An antibody Fv against a YwqK family antitoxin

The target was a toxin-antitoxin system YwqK family antitoxin from Ferruginibacter, or possibly one domain of it: MRMFLSIITFVIFLTSCNTNKPASSKLNGVNYKWLDSVKQAADTTYTKKYGTIKFATAQYFISKKDSTLCQVMKDTAGIIRQVVVTKHNRRTFFAGYYANGQLMAQLLLDSFGEYHGAAKYFYQNGSVETDGSYRAGLKTGQWKNYNEIGKPVSTTEYDTNGQVIKTIGEK

The starting binder was an antibody Fv: VH: EVQLVESGGGLVQPGGSLRLSCAASGFDFSRSRFSWVRQAPGKGLEWVSLIYRTGVTFYADSVKGRFIISRDNSKNTLYLQMNSLRAEDTAVYYCARQRSAGGMDVWGQGTTVTVSS VL: DIQLTQSPSFLSASVGDRVTITCRASQGINVEMAWYQQKPGKAPKLLIYGAFLQGSGVPSRFSGSGSGTEFKLTISSLQPEDFATYYCQQDDENGSVTFGQGTRLEIK

Here is the predicted structure of the unmutated complex.
Amino acid sequence: MRMFLSIITFVIFLTSCNTNKPASSKLNGVNYKWLDSVKQAADTTYTKKYGTIKFATAQYFISKKDSTLCQVMKDTAGIIRQVVVTKHNRRTFFAGYYANGQLMAQLLLDSFGEYHGAAKYFYQNGSVETDGSYRAGLKTGQWKNYNEIGKPVSTTEYDTNGQVIKTIGEK
Amino acid sequence: EVQLVESGGGLVQPGGSLRLSCAASGFDFSRSRFSWVRQAPGKGLEWVSLIYRTGVTFYADSVKGRFIISRDNSKNTLYLQMNSLRAEDTAVYYCARQRSAGGMDVWGQGTTVTVSS
Amino acid sequence: DIQLTQSPSFLSASVGDRVTITCRASQGINVEMAWYQQKPGKAPKLLIYGAFLQGSGVPSRFSGSGSGTEFKLTISSLQPEDFATYYCQQDDENGSVTFGQGTRLEIK
Repeated sequence: MRMFLSIITFVIFLTSCNTNKPASSKLNGVNYKWLDSVKQAADTTYTKKYGTIKFATAQYFISKKDSTLCQVMKDTAGIIRQVVVTKHNRRTFFAGYYANGQLMAQLLLDSFGEYHGAAKYFYQNGSVETDGSYRAGLKTGQWKNYNEIGKPVSTTEYDTNGQVIKTIGEK
Repeated sequence: EVQLVESGGGLVQPGGSLRLSCAASGFDFSRSRFSWVRQAPGKGLEWVSLIYRTGVTFYADSVKGRFIISRDNSKNTLYLQMNSLRAEDTAVYYCARQRSAGGMDVWGQGTTVTVSS
Repeated sequence: DIQLTQSPSFLSASVGDRVTITCRASQGINVEMAWYQQKPGKAPKLLIYGAFLQGSGVPSRFSGSGSGTEFKLTISSLQPEDFATYYCQQDDENGSVTFGQGTRLEIK
């Protein structure tokens, strides 16, 4: 009996405030419609208790058709703290959240378990901390760092072998 | 059964060379990233080198230019060629499997390298 | 290079205690902190990866937290088998791998 079936990737972004309306995916790179699509496509759903403060429960959304599993982990206050998507028993997506519900990190992985594609990291206030991309586990291209008010701090450029080409500081 | 087994440690004089091996079984070696990590007697863990599945390598500054990490996917074996050995290279050497955000989830038992005159 | 400083370096505690070990990074690190347990004469064992994900077979009393420059490992109710040395480790990718200096946890 396999619990790992195809699941539709979803990213949950819950607003940090008391609004009932989800935040726009364009503003934070999170697609709320993904959540609806994954829930609609899942053919098996269950909840498991972990018993830790941070990961009190996990909801599992499973599509047997696509060999996809989406895990949504909540703390004791019911705040989503982590979303993990697994395709064919390999992680393909990870999102982490602060205790206040704000997105902390949004990361894509390749089928070999290495970071691959767009990567975005955030401060607790929801502003971007760092953004760039990975290829086969290596940072590639431009990586931009910001302070907590959204001002650029530095940019580092990497070659295809993950070596730093240059770093430019900002004021 | 997922396993890593180091070998090739021993007693070597300063300036000598030694080649460590790390034999892997129970998982897809060719799709994995690996590190060598060492621990001097009574000291903490020190990362030494890593090799990505693409063959890209990185080294700690303390060993750069003297140590060469390599892999043979046909033999499921990771290597560390250690040249120009110094007394401060004395340590237990571990190989470990690593992935993005996965930490080092499989470790070997270690092999001891002693560099002494 | 990113430097990792653990505090405390040494901790004496009793069975049943709640224990917290802190790891501070010299630069911001996001979710790529790992924690290891090592007993004398043994290889390290992965406890926590991605700052808060438990390794395979790791008891639920171990939890990780933190982001940016400060990360913590918490043992919620110390057991006799938890007396060991603990290491934090960052992997900022591209050959940027470092370990903290270690925290030795002993029975009081």

The site lay across the target's strands and adjoining loops. Its Phe94, Met104, Tyr115 and Tyr121 offered aromatic and nonpolar surface, as did Leu138, while Arg91, Asp110, Glu114, Glu129 and Lys139 supplied charge. The heavy chain mainly faced the loops around Glu114 and Leu138, and the light chain reached the strands.

Binder residues are labelled heavy or light, unlabelled residues belong to the target, and numbering runs sequentially along each chain. All structures and outcomes came from predicting complexes and comparing their interfaces, with nothing measured. Each design was built on the best one so far, the template.

1. Heavy p.Tyr52Asp with light p.Val31Leu made the modelled interaction much weaker than at the start. Heavy Tyr52 had rested against Gly137 and Leu138, and light Val31 against Phe94 and Met104. The variant could not be placed reliably, so there were no new contacts to read. Putting a charge beside Leu138 may have been costly, but the two changes were not separated.

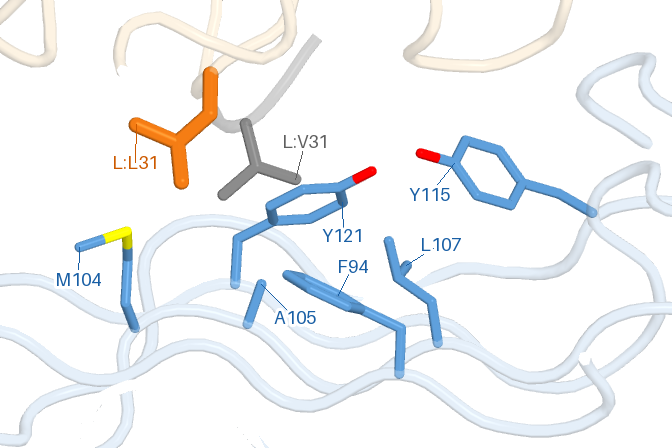
Light p.Val31Leu, with the old side chain gray, the new one orange, and target residues including Phe94, Met104 and Tyr121 blue. Only one of the repeated predictions is pictured each time, with dashes for its possible hydrogen bonds; the discussion ignores those that don't recur across predictions.

2. Heavy p.Ala101Leu made the modelled interaction stronger. In CDR-H3, the alanine had touched only Tyr115. Leucine kept that contact, reached Phe94 and Arg91, and made a backbone hydrogen bond to Arg91. Its longer, branched side chain probably covered aromatic surface that a methyl group could not reach. This design became the template.

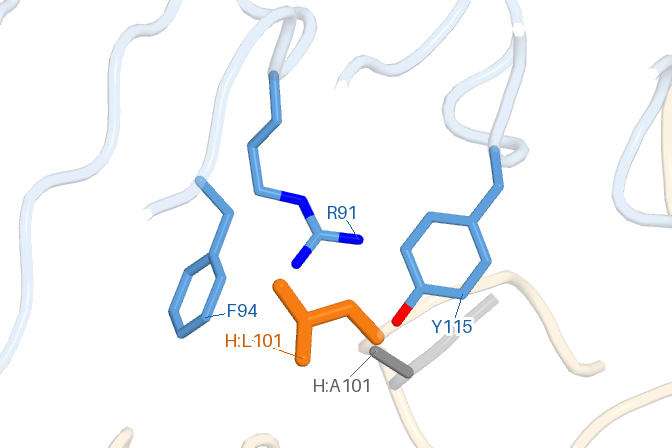
Heavy p.Ala101Leu with target Arg91, Phe94 and Tyr115.

3. With heavy p.Ser100Met and light p.Asn30Asp, the modelled interaction became far weaker. Heavy Ser100 had hydrogen-bonded to Glu114 and the backbone of Tyr115; methionine still touched both but lost those bonds. Light Asp30 stayed against Tyr121 while bringing a negative charge near Glu129. Lost bonding and repulsion could each have contributed.

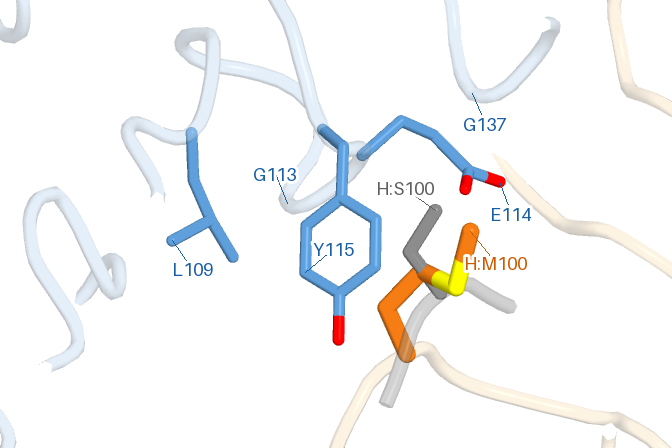
Heavy p.Ser100Met with target Glu114, Tyr115 and Gly137.

4. Pairing heavy p.Arg33Tyr with heavy p.Ser100Trp weakened the modelled interaction greatly. In the template, both positions had engaged Glu114, the arginine by a salt bridge and the serine by hydrogen bonding. No dependable arrangement emerged for the variant, so a poor fit of bulky rings around that carboxylate was only an inference.

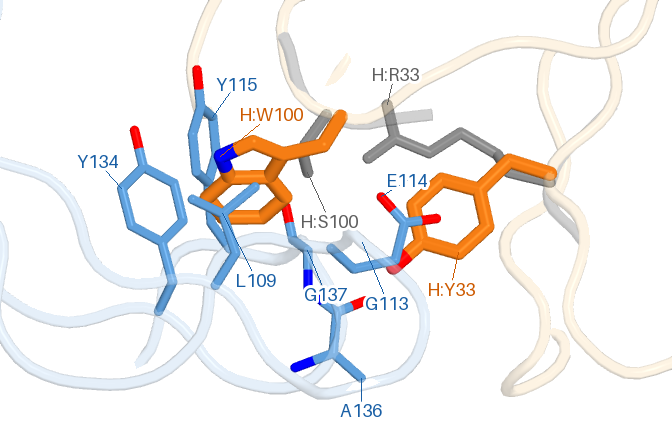
Heavy p.Arg33Tyr and p.Ser100Trp laid onto the earlier design's pose, with target Glu114, Tyr115 and Tyr134.

5. Heavy p.Ser100Tyr, on its own, gave a weaker modelled interaction. Tyrosine lay against Tyr115 and hydrogen-bonded to Arg91, but the serine's bonds to Glu114 and the Tyr115 backbone were gone. The binder shifted, and heavy Leu101 lost hold of Arg91. New hydrogen bonds elsewhere apparently did not compensate, suggesting that this spot suited a small polar side chain.

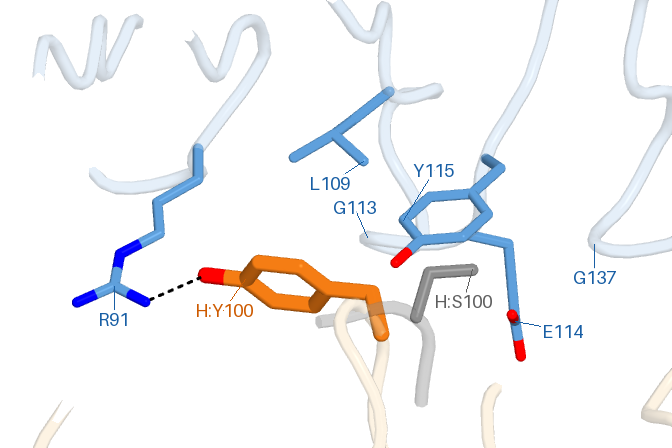
Heavy p.Ser100Tyr with target Arg91, Glu114 and Tyr115.

6. After heavy p.Tyr52Phe, the modelled interaction was about the same. Phenylalanine sat against Gly137 and Leu138 as tyrosine had, which suggested that the hydroxyl added little to the ring's packing. The template kept its tyrosine.

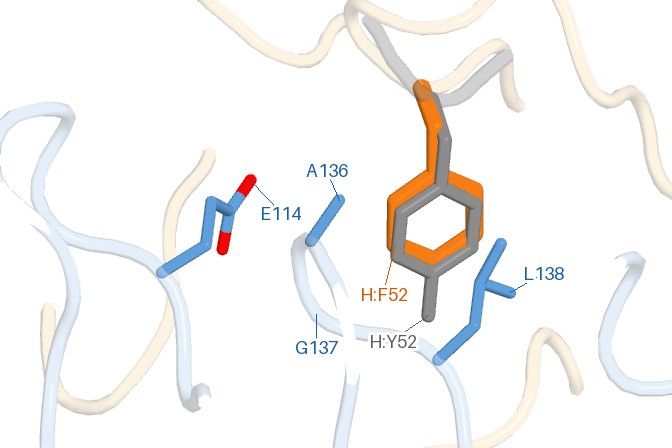
Heavy p.Tyr52Phe with target Gly137 and Leu138.

7. The combination of heavy p.Ser100Asp and heavy p.Leu101Ser weakened the modelled interaction. Aspartate formed a salt bridge with Arg91 but gave up the bonds to Glu114 and Tyr115. Heavy Ser101 hydrogen-bonded to Tyr115 but lacked leucine's reach to Phe94 and Arg91. The new polar contacts seemed a poor exchange for what was lost.

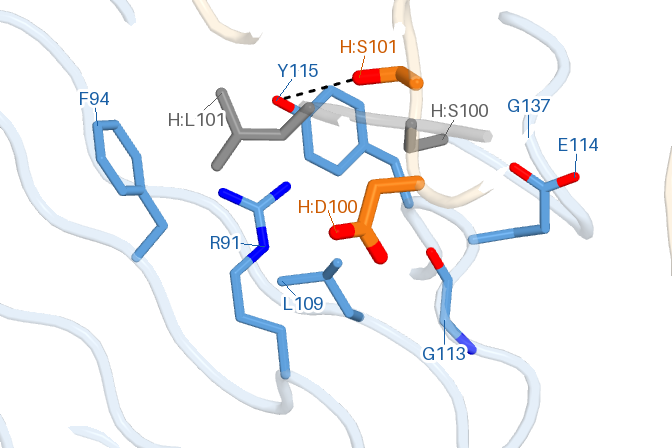
Heavy p.Ser100Asp and p.Leu101Ser with target Arg91, Phe94, Glu114 and Tyr115.

8. Heavy p.Leu101Tyr came with light p.Phe52Met, and the modelled interaction got weaker. Tyrosine retained leucine's packing partners and hydrogen-bonded to Gln82, but the backbone bond to Arg91 disappeared. In CDR-L2, light Phe52 had touched Arg81 and Gln82, whereas methionine kept only Gln82. Either change could have been responsible.

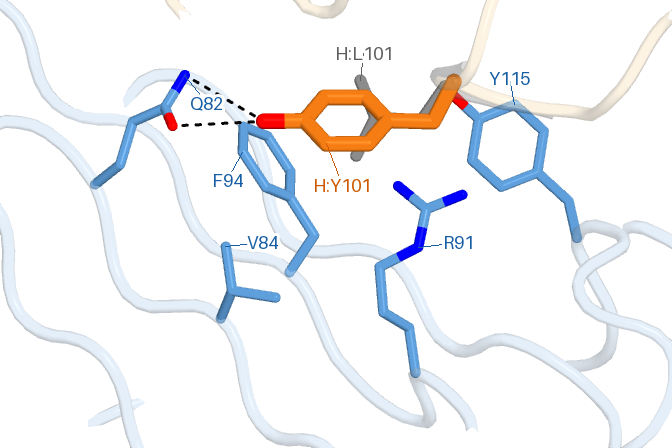
Heavy p.Leu101Tyr with target Gln82, Arg91, Phe94 and Tyr115.

9. Heavy p.Phe58Lys left the modelled interaction essentially unchanged. The phenylalanine had leaned on Leu138, while lysine only grazed Gln163. Elsewhere, CDR-H3 gained contacts with Gly113 as others slipped away. The ring was perhaps dispensable, or its loss was offset. The change was not carried forward.

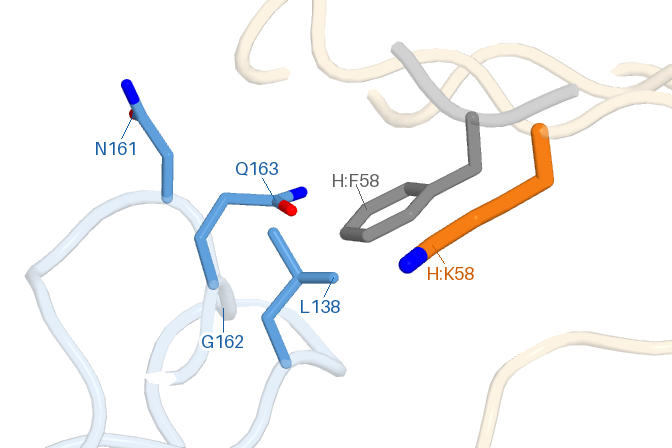
Heavy p.Phe58Lys with target Leu138, Asn161 and Gln163.

10. When heavy p.Ser100Asn and heavy p.Leu101Asn were made together, the modelled interaction weakened. Both asparagines touched Tyr115, and heavy Asn101 made a backbone hydrogen bond to it, but the pair no longer engaged Arg91, Phe94 or Glu114. Amides apparently reproduced neither serine's bonding geometry nor leucine's nonpolar coverage.

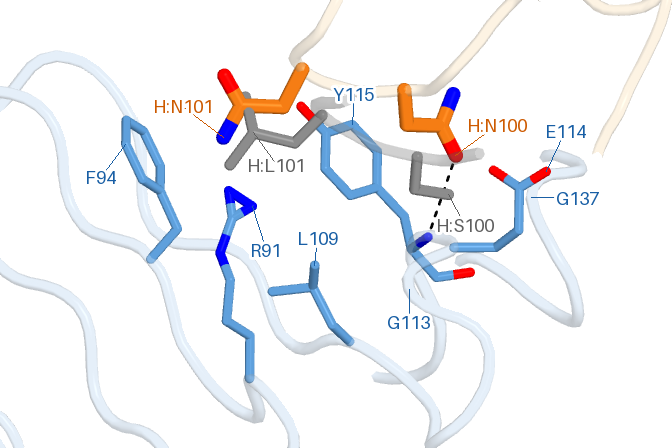
Heavy p.Ser100Asn and p.Leu101Asn with target Arg91, Phe94, Glu114 and Tyr115.

11. With heavy p.Thr57Tyr and light p.Glu32Leu, the modelled interaction held roughly steady. Heavy Thr57 had merely brushed Gln163, and tyrosine found no lasting partner. Light Glu32 had packed against Tyr115 and hydrogen-bonded to it, while leucine only skimmed Tyr121 and Tyr134. The contacts did not explain why that loss cost so little. The template stayed as it was.

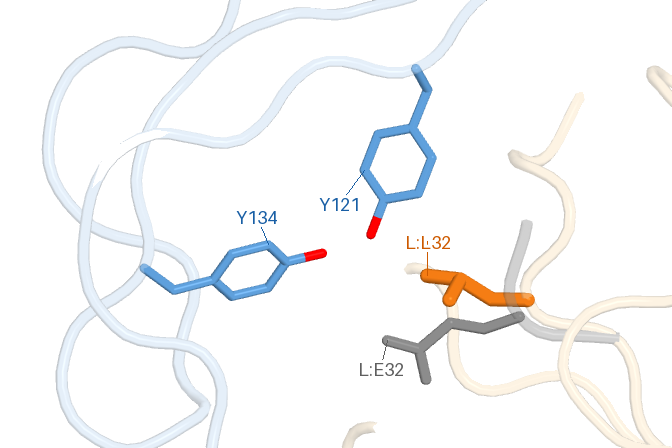
Light p.Glu32Leu, with the old binder laid onto the new pose, beside target Tyr121 and Tyr134.

12. Heavy p.Leu101Thr plus light p.Asn94Gly produced a much weaker modelled interaction. Threonine kept Tyr115 but lost Arg91 and Phe94. In CDR-L3, light Asn94 had touched Leu138 and Lys139 and hydrogen-bonded to the backbones of Lys139 and Gly162; glycine made no persistent contact. Loosening two separate parts of the interface may have explained the size of the drop.

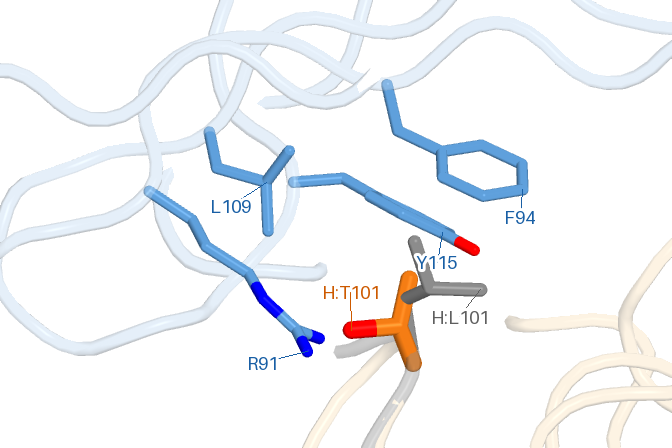
Heavy p.Leu101Thr with target Arg91, Phe94 and Tyr115.

13. Heavy p.Ser100Ile, together with the reversion heavy p.Leu101Ala, made the modelled interaction weaker. Isoleucine met Leu109 and Tyr115 but had no hydroxyl to offer Glu114. Alanine made a backbone hydrogen bond to Tyr115 without leucine's packing. The binder also shifted, and CDR-H2 lost contact with Ala136 and Asn161, so the cost probably extended beyond the changed loop.

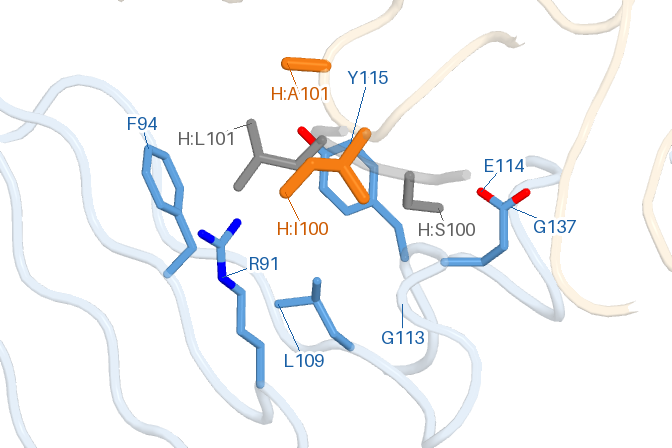
Heavy p.Ser100Ile and p.Leu101Ala with target Phe94, Leu109, Glu114 and Tyr115.

14. In the design carrying heavy p.Tyr52Val and heavy p.Ser100Asp, the modelled interaction was far weaker. Valine kept Leu138 but missed Gly137, and aspartate again traded serine's hydrogen bonds for a salt bridge with Arg91. Heavy Arg33 lost its bridge to Glu114, and heavy Arg53 switched from Asp110 to Glu114. That reshuffling of charged partners probably added to the loss.

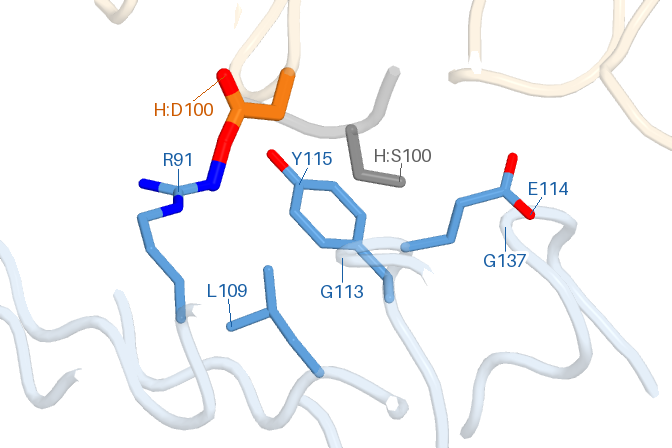
Heavy p.Ser100Asp with target Arg91, Glu114 and Tyr115.

15. The single change heavy p.Arg33His weakened the modelled interaction. Histidine, shorter and mostly uncharged, made a hydrogen bond to Glu114 in place of the salt bridge. Heavy Arg99 picked up a bridge to Glu114, but heavy Ser100 and heavy Leu101 lost their backbone bonds to Arg91. It seemed to matter which position supplied the positive charge.

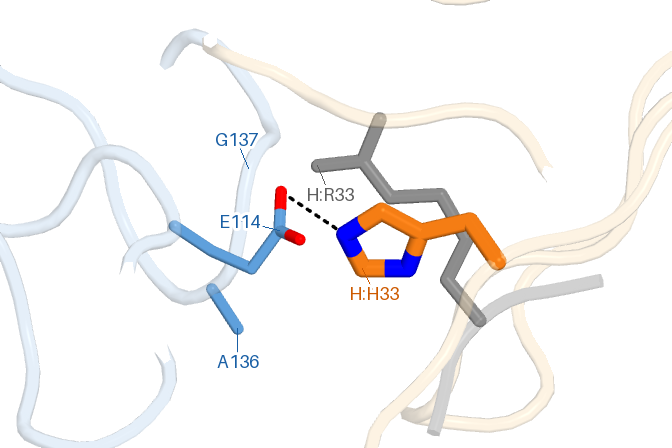
Heavy p.Arg33His with target Glu114, Ala136 and Gly137.

16. Light p.Asn30Arg with light p.Val31Phe strengthened the modelled interaction. In CDR-L1, arginine kept asparagine's contact with Tyr121, added Met104 and formed a salt bridge with Glu129. Phenylalanine kept valine's contact with Phe94 and exchanged Met104 for Ala105, Leu107 and Tyr121. Complementary charge and broader nonpolar packing were both plausible reasons, though neither change was tested alone. This design became the template.

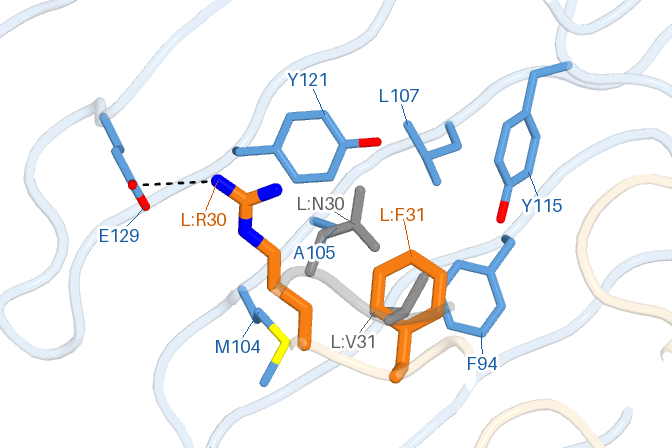
Light p.Asn30Arg and p.Val31Phe with target Phe94, Met104, Leu107, Tyr121 and Glu129.

The best design overall was design 16, which carried heavy p.Ala101Leu, light p.Asn30Arg and light p.Val31Phe. Its interface was predicted with confidence, and its modelled interaction was far stronger than at the start.

Its sequence was: VH: EVQLVESGGGLVQPGGSLRLSCAASGFDFSRSRFSWVRQAPGKGLEWVSLIYRTGVTFYADSVKGRFIISRDNSKNTLYLQMNSLRAEDTAVYYCARQRSLGGMDVWGQGTTVTVSS VL: DIQLTQSPSFLSASVGDRVTITCRASQGIRFEMAWYQQKPGKAPKLLIYGAFLQGSGVPSRFSGSGSGTEFKLTISSLQPEDFATYYCQQDDENGSVTFGQGTRLEIK

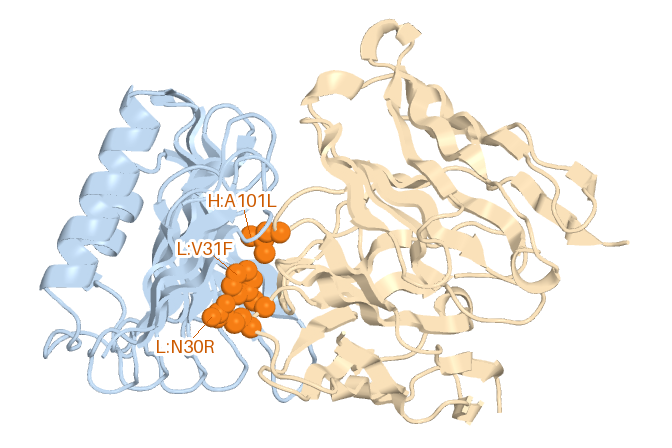
The whole final complex, with the target pale blue, the binder pale orange and the side chains that differ from the start as orange spheres.

So what did this target want from a binder? Around Glu114 and Tyr115, the predictions favored precise polar contacts, from arginine at heavy 33 and a small serine at heavy 100. Toward Phe94 they favored more nonpolar bulk, most clearly leucine at heavy 101. They also favored, as a pair, an aromatic ring at light 31 and a positive charge at light 30 facing Glu129. Either tyrosine or phenylalanine served at heavy 52 against Gly137 and Leu138, while heavy 57, heavy 58 and light 32 tolerated the changes tried.

The predictions argued against replacing heavy Ser100 or heavy Arg33, since every design that did so had a weaker modelled interaction. With less certainty, because these came only in paired changes, they also disfavored small or polar residues at heavy 101, losing the ring at heavy 52, an acid at light 30 and glycine at light 94.